Scientist: A surface that mixes charged side chains with nonpolar patches poses a chemical problem: how can a binder cover the patches without stranding the charges away from water? Here that surface belongs to a HEAT repeat domain-containing protein from Myxococcota, and the binder is a nanobody.

The target is: MVFGLFSKEKSLQKTIEKATNKLAQQVDRMGALEKLREEATEEALFGLCKRFGVTSMKGVEDEQEKHWVVETLVAKGSAALPPLVKYMKGAQQLAFPLRVLERIADKPKVLEVVDEIFASEPPGYVRMPERRIDLMRWYSEWKPATDAEVVDRLAPYVVDFDENSRFTAIEGLDGKDPEKIAPPLITALLRPEEESGRIKRTIVEVLAKSKAPLGDQAAHVTAAIQGAGPLADDFKVDGAIVKKR

The starting nanobody is: EVQLQASGGGLVQAGGSLRLSCAASGRTFSLLIFAWFRQAPGKEREFVTAISLIGSRTSYTDSVKGRFTISRDNAKNTVYLEMNSLKPEDTAVYYCATGWALAFLTPSEESKYNYWGQGTQVTVSS

The predicted pose of the binder on its target:
Amino acid sequence: MVFGLFSKEKSLQKTIEKATNKLAQQVDRMGALEKLREEATEEALFGLCKRFGVTSMKGVEDEQEKHWVVETLVAKGSAALPPLVKYMKGAQQLAFPLRVLERIADKPKVLEVVDEIFASEPPGYVRMPERRIDLMRWYSEWKPATDAEVVDRLAPYVVDFDENSRFTAIEGLDGKDPEKIAPPLITALLRPEEESGRIKRTIVEVLAKSKAPLGDQAAHVTAAIQGAGPLADDFKVDGAIVKKR
Amino acid sequence: EVQLQASGGGLVQAGGSLRLSCAASGRTFSLLIFAWFRQAPGKEREFVTAISLIGSRTSYTDSVKGRFTISRDNAKNTVYLEMNSLKPEDTAVYYCATGWALAFLTPSEESKYNYWGQGTQVTVSS
């Protein structure tokens, strides 16, 4: 009995190692992934999730295998939820796990999980910002989220340390309620610490596309556009709205 | 930097009402959440309520739900706390506090609030 339990745990760990070996052939990884699907214990389903955190050598194979894992976990339904949430608490890359989560949990449960992750990812310097970038990109496109819910969660990152994090947050506000996105975007545009022409252009483009009301800040936004030479060639402020020329 | 000034406290009989105000200064009002905390004599400061960046979400401690309402006016840079059906146990110094918008996800955690007002006294007599 004791040797049988030890042998099963060791066999499971070997299978997980095969499933996550980035240097193996695809046929060997898939054979291991299929074994984990058949085993279907909570530990085996957690093992399936670990495939998301590994990038294999060939991009097409990598994407195919991760999509296969998504569909496999979705087919397990609510049984996959505990191991998925456990995996997501430690994961640096969230894009594929979030695709599973949204398909196997209702809105209140999805919000519970993602808000815990947001709380663990305050704006500021991090070595690897992919976790917050993945979350923001997904959240901005998640249909059940209201515009207010998106703005409440993404706006803090328009002034984040990482430029790609700021870019992702600003893009995630694009297409949302113009009255709600205007204040955080204007704040981000007008802050003296923003030195990126790419970020300034992205903000101005979103403000123009959305016809976001500038209100009392119209003169300050005009000055910011004029002080950023190339932007003045393409944009102006008229009627307290940013317009493309 | 944000400066907060709380006002509107006073003495009121049980069952009465008060409205507290918290005026905020600074450029980043639109990126901040706000909360009210209170500290009764001899007790540790406790969370009362918080409001999200655009006011679409609110959080309340159980003992004030249905009686207290937090709101914000982004044009006036002011946060309000309307207190109805006041009880003697509501007697405390009420502090407004502000933090980055993600503090709303853990609103009772005092360490997430970087700026605090001086407080305003609320006294509810029986």
């Amino acid at each position: 009995m004791v040797f049988g339990l030890f042998s099963k745990e060791k066999s499971l760990q070997k299978t997980i190692e095969k499933a996550t070996n980035k240097l193996a052939q695809q046929v060997d990884r898939m054979g291991a992934l299929e074994k984990l699907r058949e085993e279907a214990t909570e530990e085996a389903l957690f093992g399936l999730c670990k495939r998301f955190g590994v990038t294999s050598m060939k991009g097409v194979e990598d994407e195919q295998e991760k999509h296969w894992v998504v569909e496999t976990l979705v087919a397990k339904g609510s049984a996959a939820l505990p191991p998925l949430v456990k995996y997501m608490k430690g994961a640096q890359q969230l894009a594929f796990p979030l695709r599973v989560l949204e398909r196997i949990a209702d809105k209140p449960k999805v919000l519970e999980v993602v808000d815990e992750i947001f709380a663990s990812e305050p704006p500021g310097y991090v070595r690897m910002p992919e976790r917050r970038i993945d979350l923001m990109r997904w959240y901005s496109e998640w249909k059940p989220a209201t515009d207010a819910e998106v703005v409440d969660r993404l706006a803090p990152y328009v002034v984040d340390f990482d430029e790609n994090s700021r870019f992702t947050a600003i893009e995630g506000l694009d297409g949302k309620d113009p009255e709600k996105i205007a204040p955080p975007l204007i704040t981000a545009l007008l802050r003296p610490e923003e030195e990126s022409g790419r970020i300034k252009r992205t903000i101005v483009e979103v403000l123009a596309k959305s016809k976001a009301p500038l209100g009392d800040q119209a003169a300050h936004v005009t000055a910011a556009i004029q002080g950023a030479g190339p932007l003045a060639d393409d944009f102006k402020v008229d009627g307290a709205i940013v317009k493309k020329r | 930097e944000v400066q907060l000034q709380a006002s509107g406290g006073g003495l009121v009989q049980a069952g009465g009402s008060l409205r507290l105000s918290c005026a905020a200064s600074g450029r980043t009002f639109s990126l901040l959440i706000f909360a009210w905390f209170r500290q009764a004599p001899g007790k540790e400061r406790e969370f009362v309520t918080a409001i999200s960046l655009i006011g679409s979400r609110t959080s309340y401690t159980d003992s004030v739900k249905g009686r207290f309402t937090i709101s914000r006016d982004n044009a006036k840079n002011t946060v309000y706390l309307e207190m109805n059906s006041l009880k003697p146990e509501d007697t405390a110094v009420y502090y407004c506090a502000t933090g980055w918008a993600l503090a709303f996800l853990t609103p009772s955690e005092e360490s997430k609030y970087n700026y605090w007002g001086q407080g305003t006294q609320v006294t509810v007599s029986s």

Colleague: Every structure and binding verdict here comes from computation, not experiment. Numbering runs sequentially along each chain, with no antibody scheme. Each step is compared with the baseline, the best design so far.

Scientist: The start has no reliable pose, so S56 in its CDR2 loop has no assigned contacts. Tell me whether S56R gains or loses affinity.

Colleague: It loses predicted affinity and is dropped. The pose stays uncertain, so contacts can't say why.

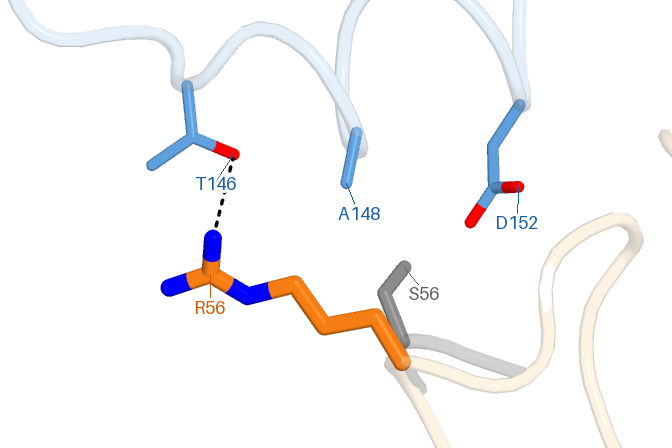
S56R is shown near target T146, A148 and D152, with the old side chain gray, the new one orange and target residues blue. Each close-up shows one of several predicted models, with close polar atoms joined by dashes; only those that persist from model to model count as bonds in the text.

Scientist: Quick question: does S52K, at another CDR2 serine without known partners, improve binding?

Colleague: No, it is predicted to bind worse. There is still no dependable pose to interpret, and serine stays.

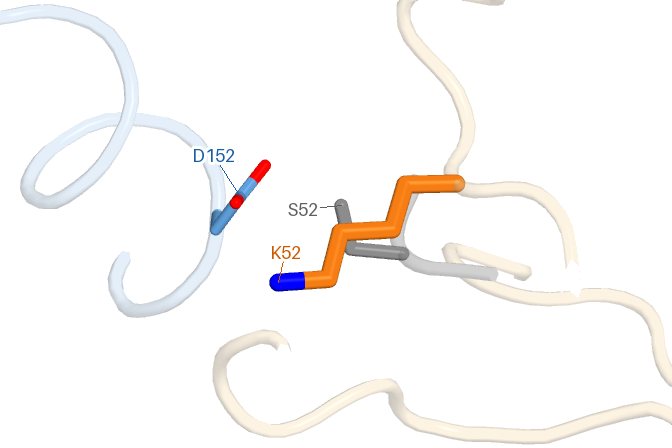
S52K is shown beside target D152.

Scientist: S30, in CDR1, is equally unplaced. Rate S30N as positive, negative or null for affinity.

Colleague: Null, most likely. The modelled complex remains unsettled, and we keep the start.

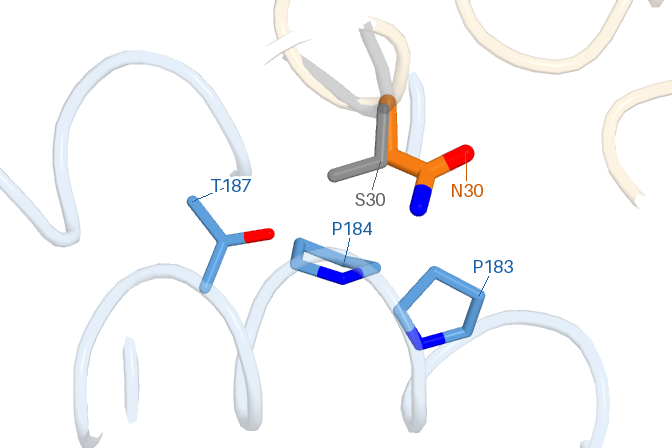
S30N is shown with target P183, P184 and T187.

Scientist: Would R27K, swapping positive side chains at a CDR1 position with no clear partner, make the binder better?

Colleague: Probably not; predicted binding looks unchanged. The placement is still doubtful, and arginine stays.

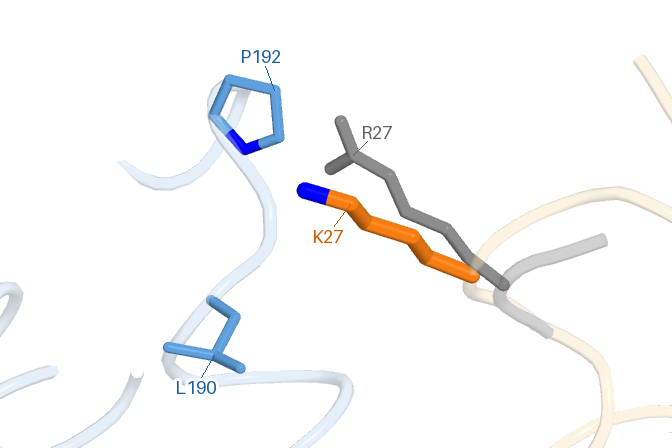
R27K is shown with target L190 and P192.

Scientist: Neither S52 nor CDR3's L105 has contacts we can trust. What happens to binding with S52R+L105F?

Colleague: It is expected to go down, so neither is kept. No convincing pose emerges, and I can't divide the blame.

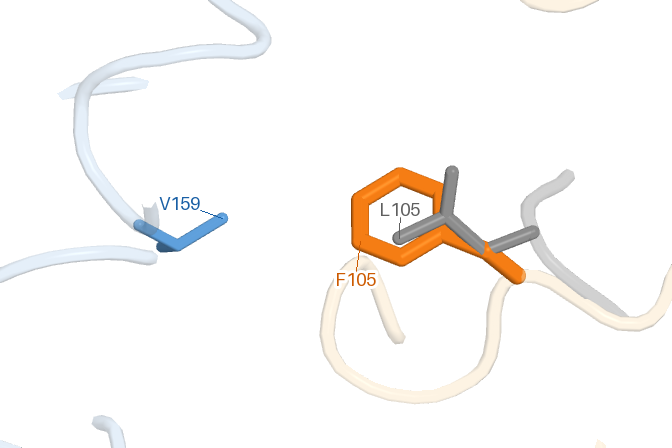
L105F is shown near target V159, with the old binder laid onto the new pose.

Scientist: I54, in CDR2, also lacks defined contacts. Does I54V gain or lose affinity?

Colleague: It gains a great deal of predicted affinity and becomes the baseline. A pose now emerges, with V54 against target A148, V151 and D152, and its backbone hydrogen-bonded to D152. Valine keeps isoleucine's branching at the beta carbon but is one carbon smaller, which suggests that space is tight.

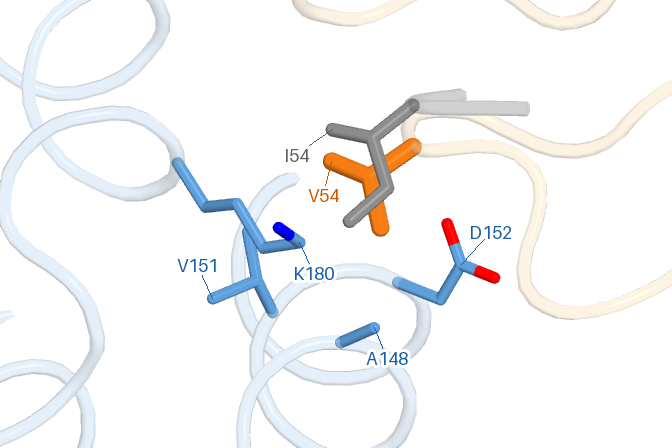
I54V is shown with target A148, V151, D152 and K180.

Scientist: CDR2's R57 forms a salt bridge with target D115 but also lies against target R153, a like charge. Does R57I improve binding?

Colleague: Yes, predicted binding goes up, and we keep it. I57 only grazes target D152 and R153, so relief from repulsion may outweigh the lost bridge. The binder's L102 also moves from target P122 to F118.

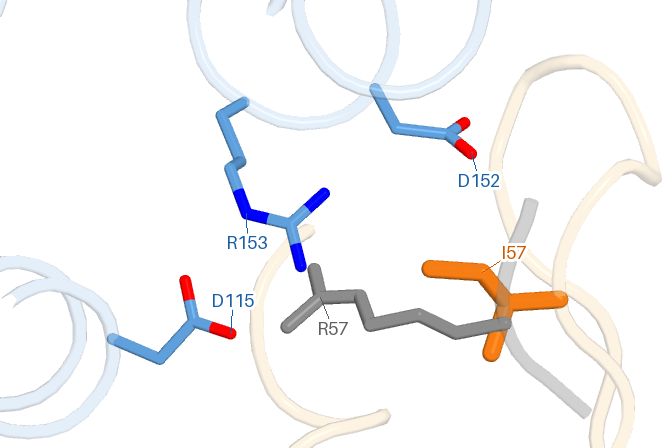
R57I is shown with target D115, D152 and R153.

Scientist: CDR1's L31 nestles against target A155, V159, P184 and T187. CDR2's L53 touches target P156 and makes a backbone hydrogen bond to D152. How would you rate L31T+L53W?

Colleague: Strongly negative in the prediction, so both are discarded. T31 has no lasting contact. W53 keeps the bond to target D152 and reaches P183 and the K180 backbone, but the pose shifts. Binder S30 loses hydrogen bonds to target P183 and T187, and binder V54 leaves target V151. Lost leucine packing, tryptophan's bulk or both could be responsible.

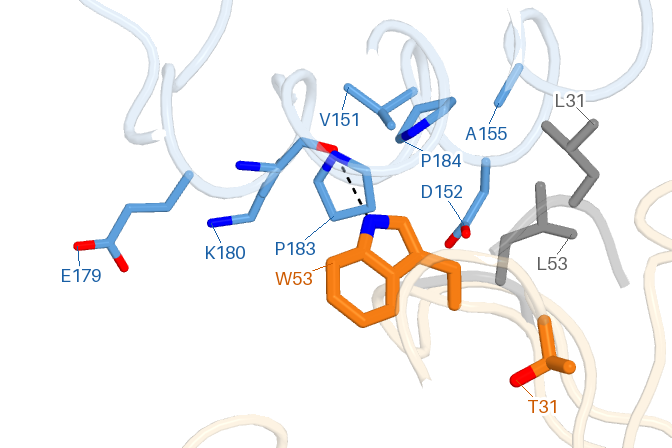
L31T+L53W is shown with target residues including D152, A155, K180 and P183.

Scientist: V54 rests on target A148, V151 and K180, with its backbone bonded to D152. Would V54P make the binder better?

Colleague: Probably not; it looks far worse in the model, and valine stays. The pose becomes unreliable. Proline has no backbone NH to donate and restricts the loop's shape, either of which could undo the bond to target D152.

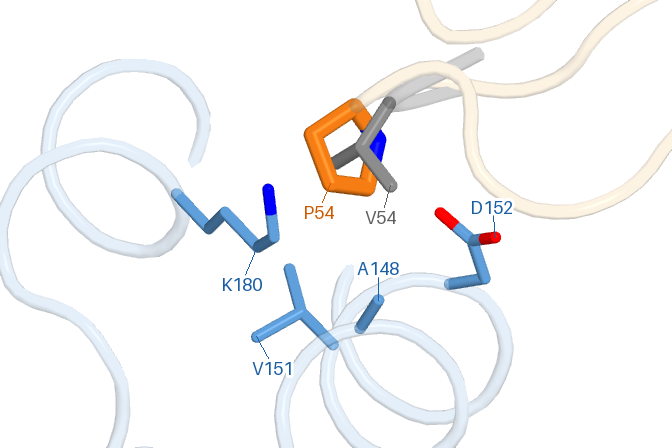
V54P is shown with target A148, V151, D152 and K180.

Scientist: So V54 retains those contacts, and L53 still meets target P156 and D152. What happens with L53I+V54T?

Colleague: Predicted binding goes up, giving a new baseline. Both backbone bonds survive, I53 touches target A155 as well as P156, and T54 adds a hydrogen bond to target D152. However, binder S30 loses its hydrogen bonds and binder L105 leaves target A119. This step alone can't tell us which mutation helps.

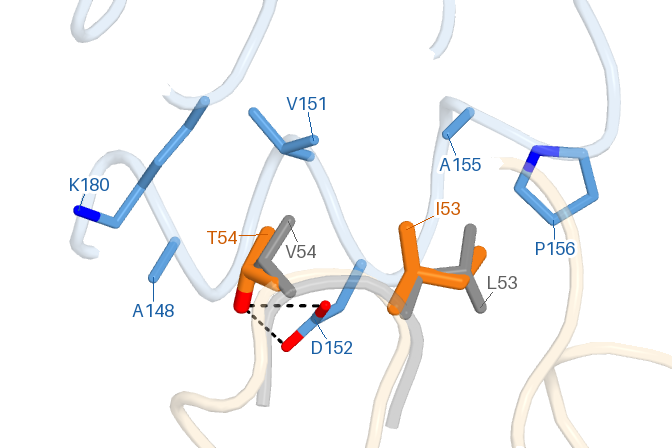
L53I+V54T is shown with target residues including V151, D152, A155 and P156.

Scientist: T54 now bonds to target D152 and touches V151 and K180, while CDR3's A101 sits on target P156. Tell me whether T54P+A101T gains or loses affinity.

Colleague: It loses heavily in the prediction, has no trustworthy pose and is dropped. Proline is a plausible cause, given V54P, but A101T's share is unknown.

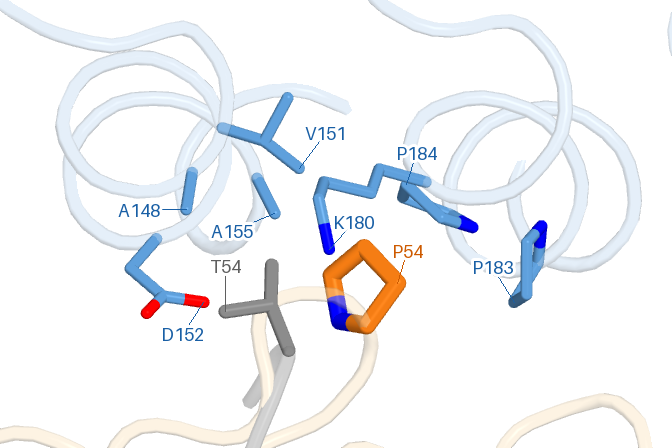
T54P is shown with target residues including A148, V151, D152 and K180.

Scientist: Does T54V, removing the hydroxyl that bonds to target D152, improve binding?

Colleague: No, predicted binding stays about the same, so threonine remains. Valine keeps the backbone bond and touches target A148, V151 and K180, while binder S30 regains its hydrogen bonds and meets target P184. The hydroxyl seems dispensable, which points to L53I as the source of the earlier gain.

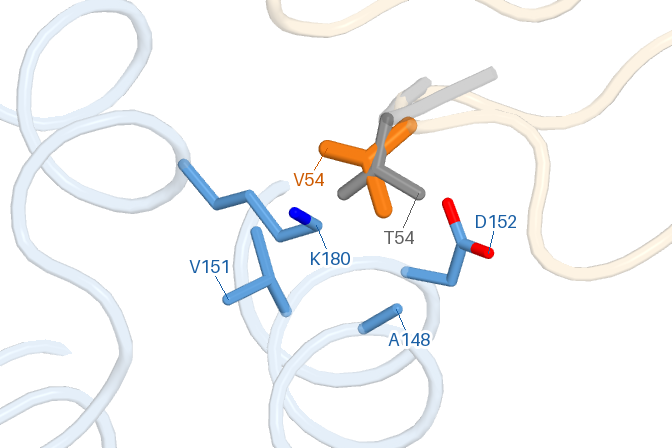
T54V is shown with target A148, V151, D152 and K180.

Scientist: L102, in CDR3, leans on target F118. Rate L102G for affinity.

Colleague: Positive, by the prediction, and it joins the baseline. G102 merely brushes target A119, and binder F104 leaves target R153. Yet binder S30 recovers its bonds to target P183 and T187, and binder L105 returns to target A119. Less bulk or more backbone freedom may let the loops settle better.

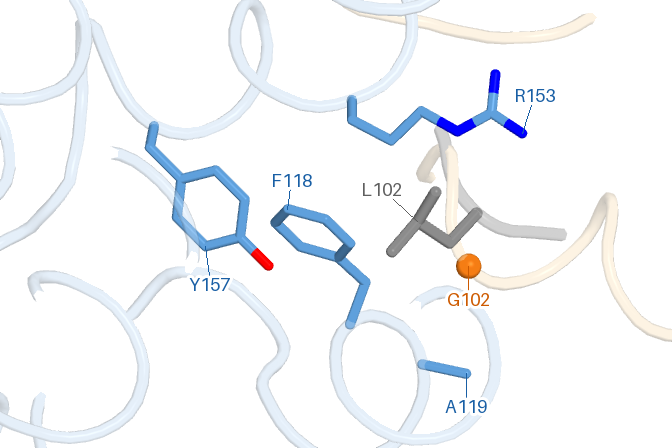
L102G is shown with target F118, A119, R153 and Y157.

Scientist: L105, in the same loop, lies against target E116 and A119. Would L105G make the binder better?

Colleague: Probably not; computed binding looks worse, and leucine stays. G105 holds no stable contact, although binder A101 picks up target P156. This leucine apparently supplies packing that flexibility can't replace.

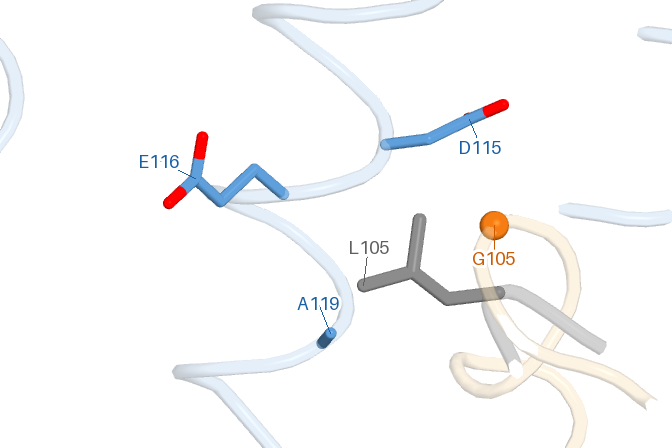
L105G is shown with target D115, E116 and A119.

Scientist: I53 covers target D152, A155 and P156, with a backbone bond to D152. What happens to binding with I53L?

Colleague: It is predicted to fall, so we keep isoleucine. Leucine has the same partners, but binder T54 loses target A148 and binder S56 loses its hydrogen bond to target D152. Branching close to the backbone may help position the rest of CDR2.

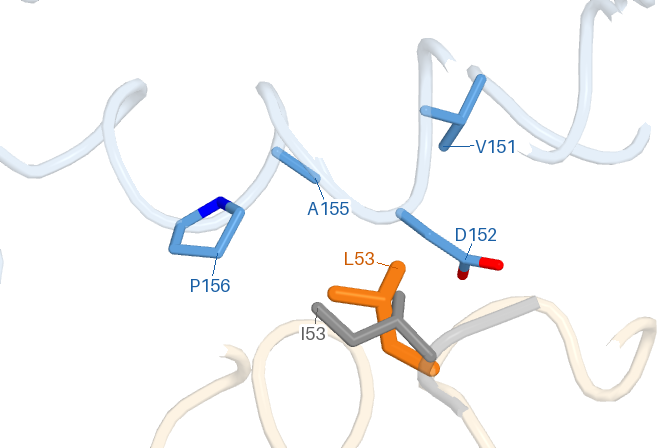
I53L is shown with target V151, D152, A155 and P156.

Scientist: T106, in CDR3, has no persistent contact with the target. Does T106N gain or lose affinity?

Colleague: Neither; predicted affinity is about the same, and threonine stays. Asparagine doesn't engage the target either, which probably explains it.

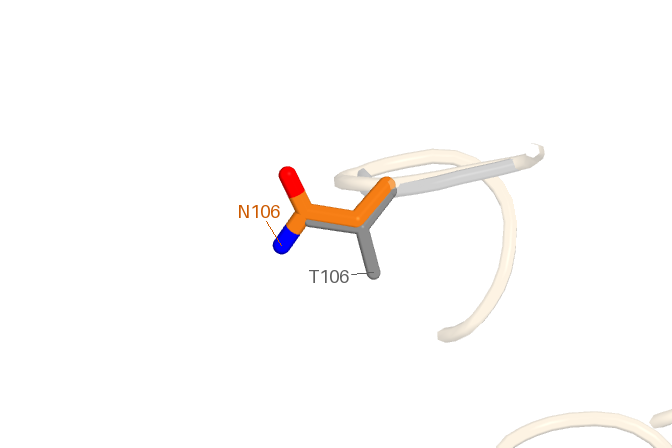
T106N is shown with no target residue close enough to draw.

Scientist: T54 fits against target A148, V151, D152 and K180, bonding to D152 through both backbone and side chain. Does T54Q improve binding?

Colleague: No, it is predicted to bind far worse and is dropped. Glutamine keeps those neighbors and the backbone bond, but its side chain bonds to the target's K180 backbone instead of D152. Losing the hydroxyl can hardly explain this, since valine does without it. More likely, the position suits a short, beta-branched residue.

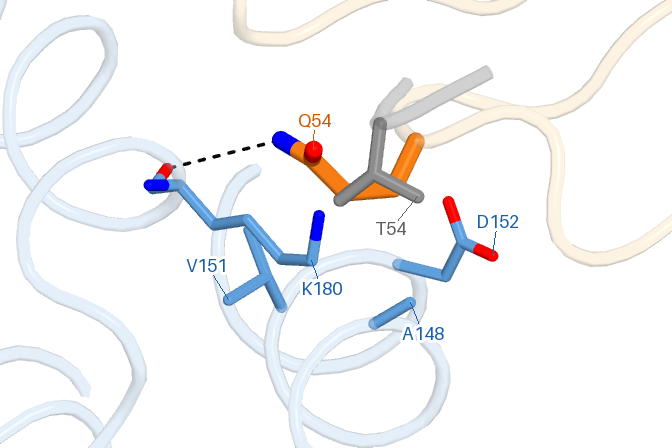
T54Q is shown with target A148, V151, D152 and K180.

Scientist: Which design comes out best overall?

Colleague: The one carrying L53I+I54T+R57I+L102G relative to the start. Its predicted binding is far better, and its interface is modelled with confidence.

Its sequence is: EVQLQASGGGLVQAGGSLRLSCAASGRTFSLLIFAWFRQAPGKEREFVTAISITGSITSYTDSVKGRFTISRDNAKNTVYLEMNSLKPEDTAVYYCATGWAGAFLTPSEESKYNYWGQGTQVTVSS

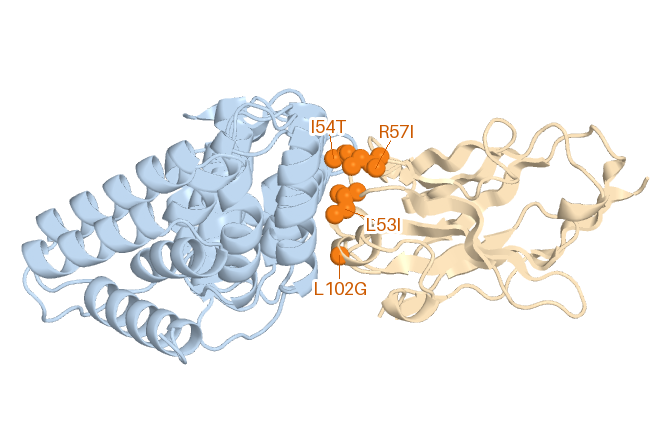
The whole final complex is shown with the target pale blue, the binder pale orange and side chains that differ from the start as orange spheres.

Scientist: So what does this target want from a binder?

Colleague: The predictions favor a CDR2 that surrounds target D152 with hydrogen bonds, from the side chains of S52, T54 and S56 and the backbone at 53 and 54. These plausibly replace the water the aspartate gives up. Isoleucine beats leucine at 53, threonine and valine serve about equally at 54, and uncharged isoleucine beats arginine at 57, beside target R153.

Packing surrounds that polar center. Binder L31 covers target A155, V159, P184 and T187, while binder S30 bonds to target T187 and the P183 backbone. Binder W100 spans target F118, A119, E121, P122, P123 and P156, though no step tests it. CDR3 does better with leucine at 105 and glycine at 102. Binder R27 and framework N74 add contacts with target P192 and P183, respectively.

The predictions disfavor proline or longer side chains at 54, and stripping the side chain from 105. Long, positive residues at 52 or 56 also fare worse, although those comparisons lack a reliable pose. Shrinking 31 while enlarging 53 looks very costly as a pair.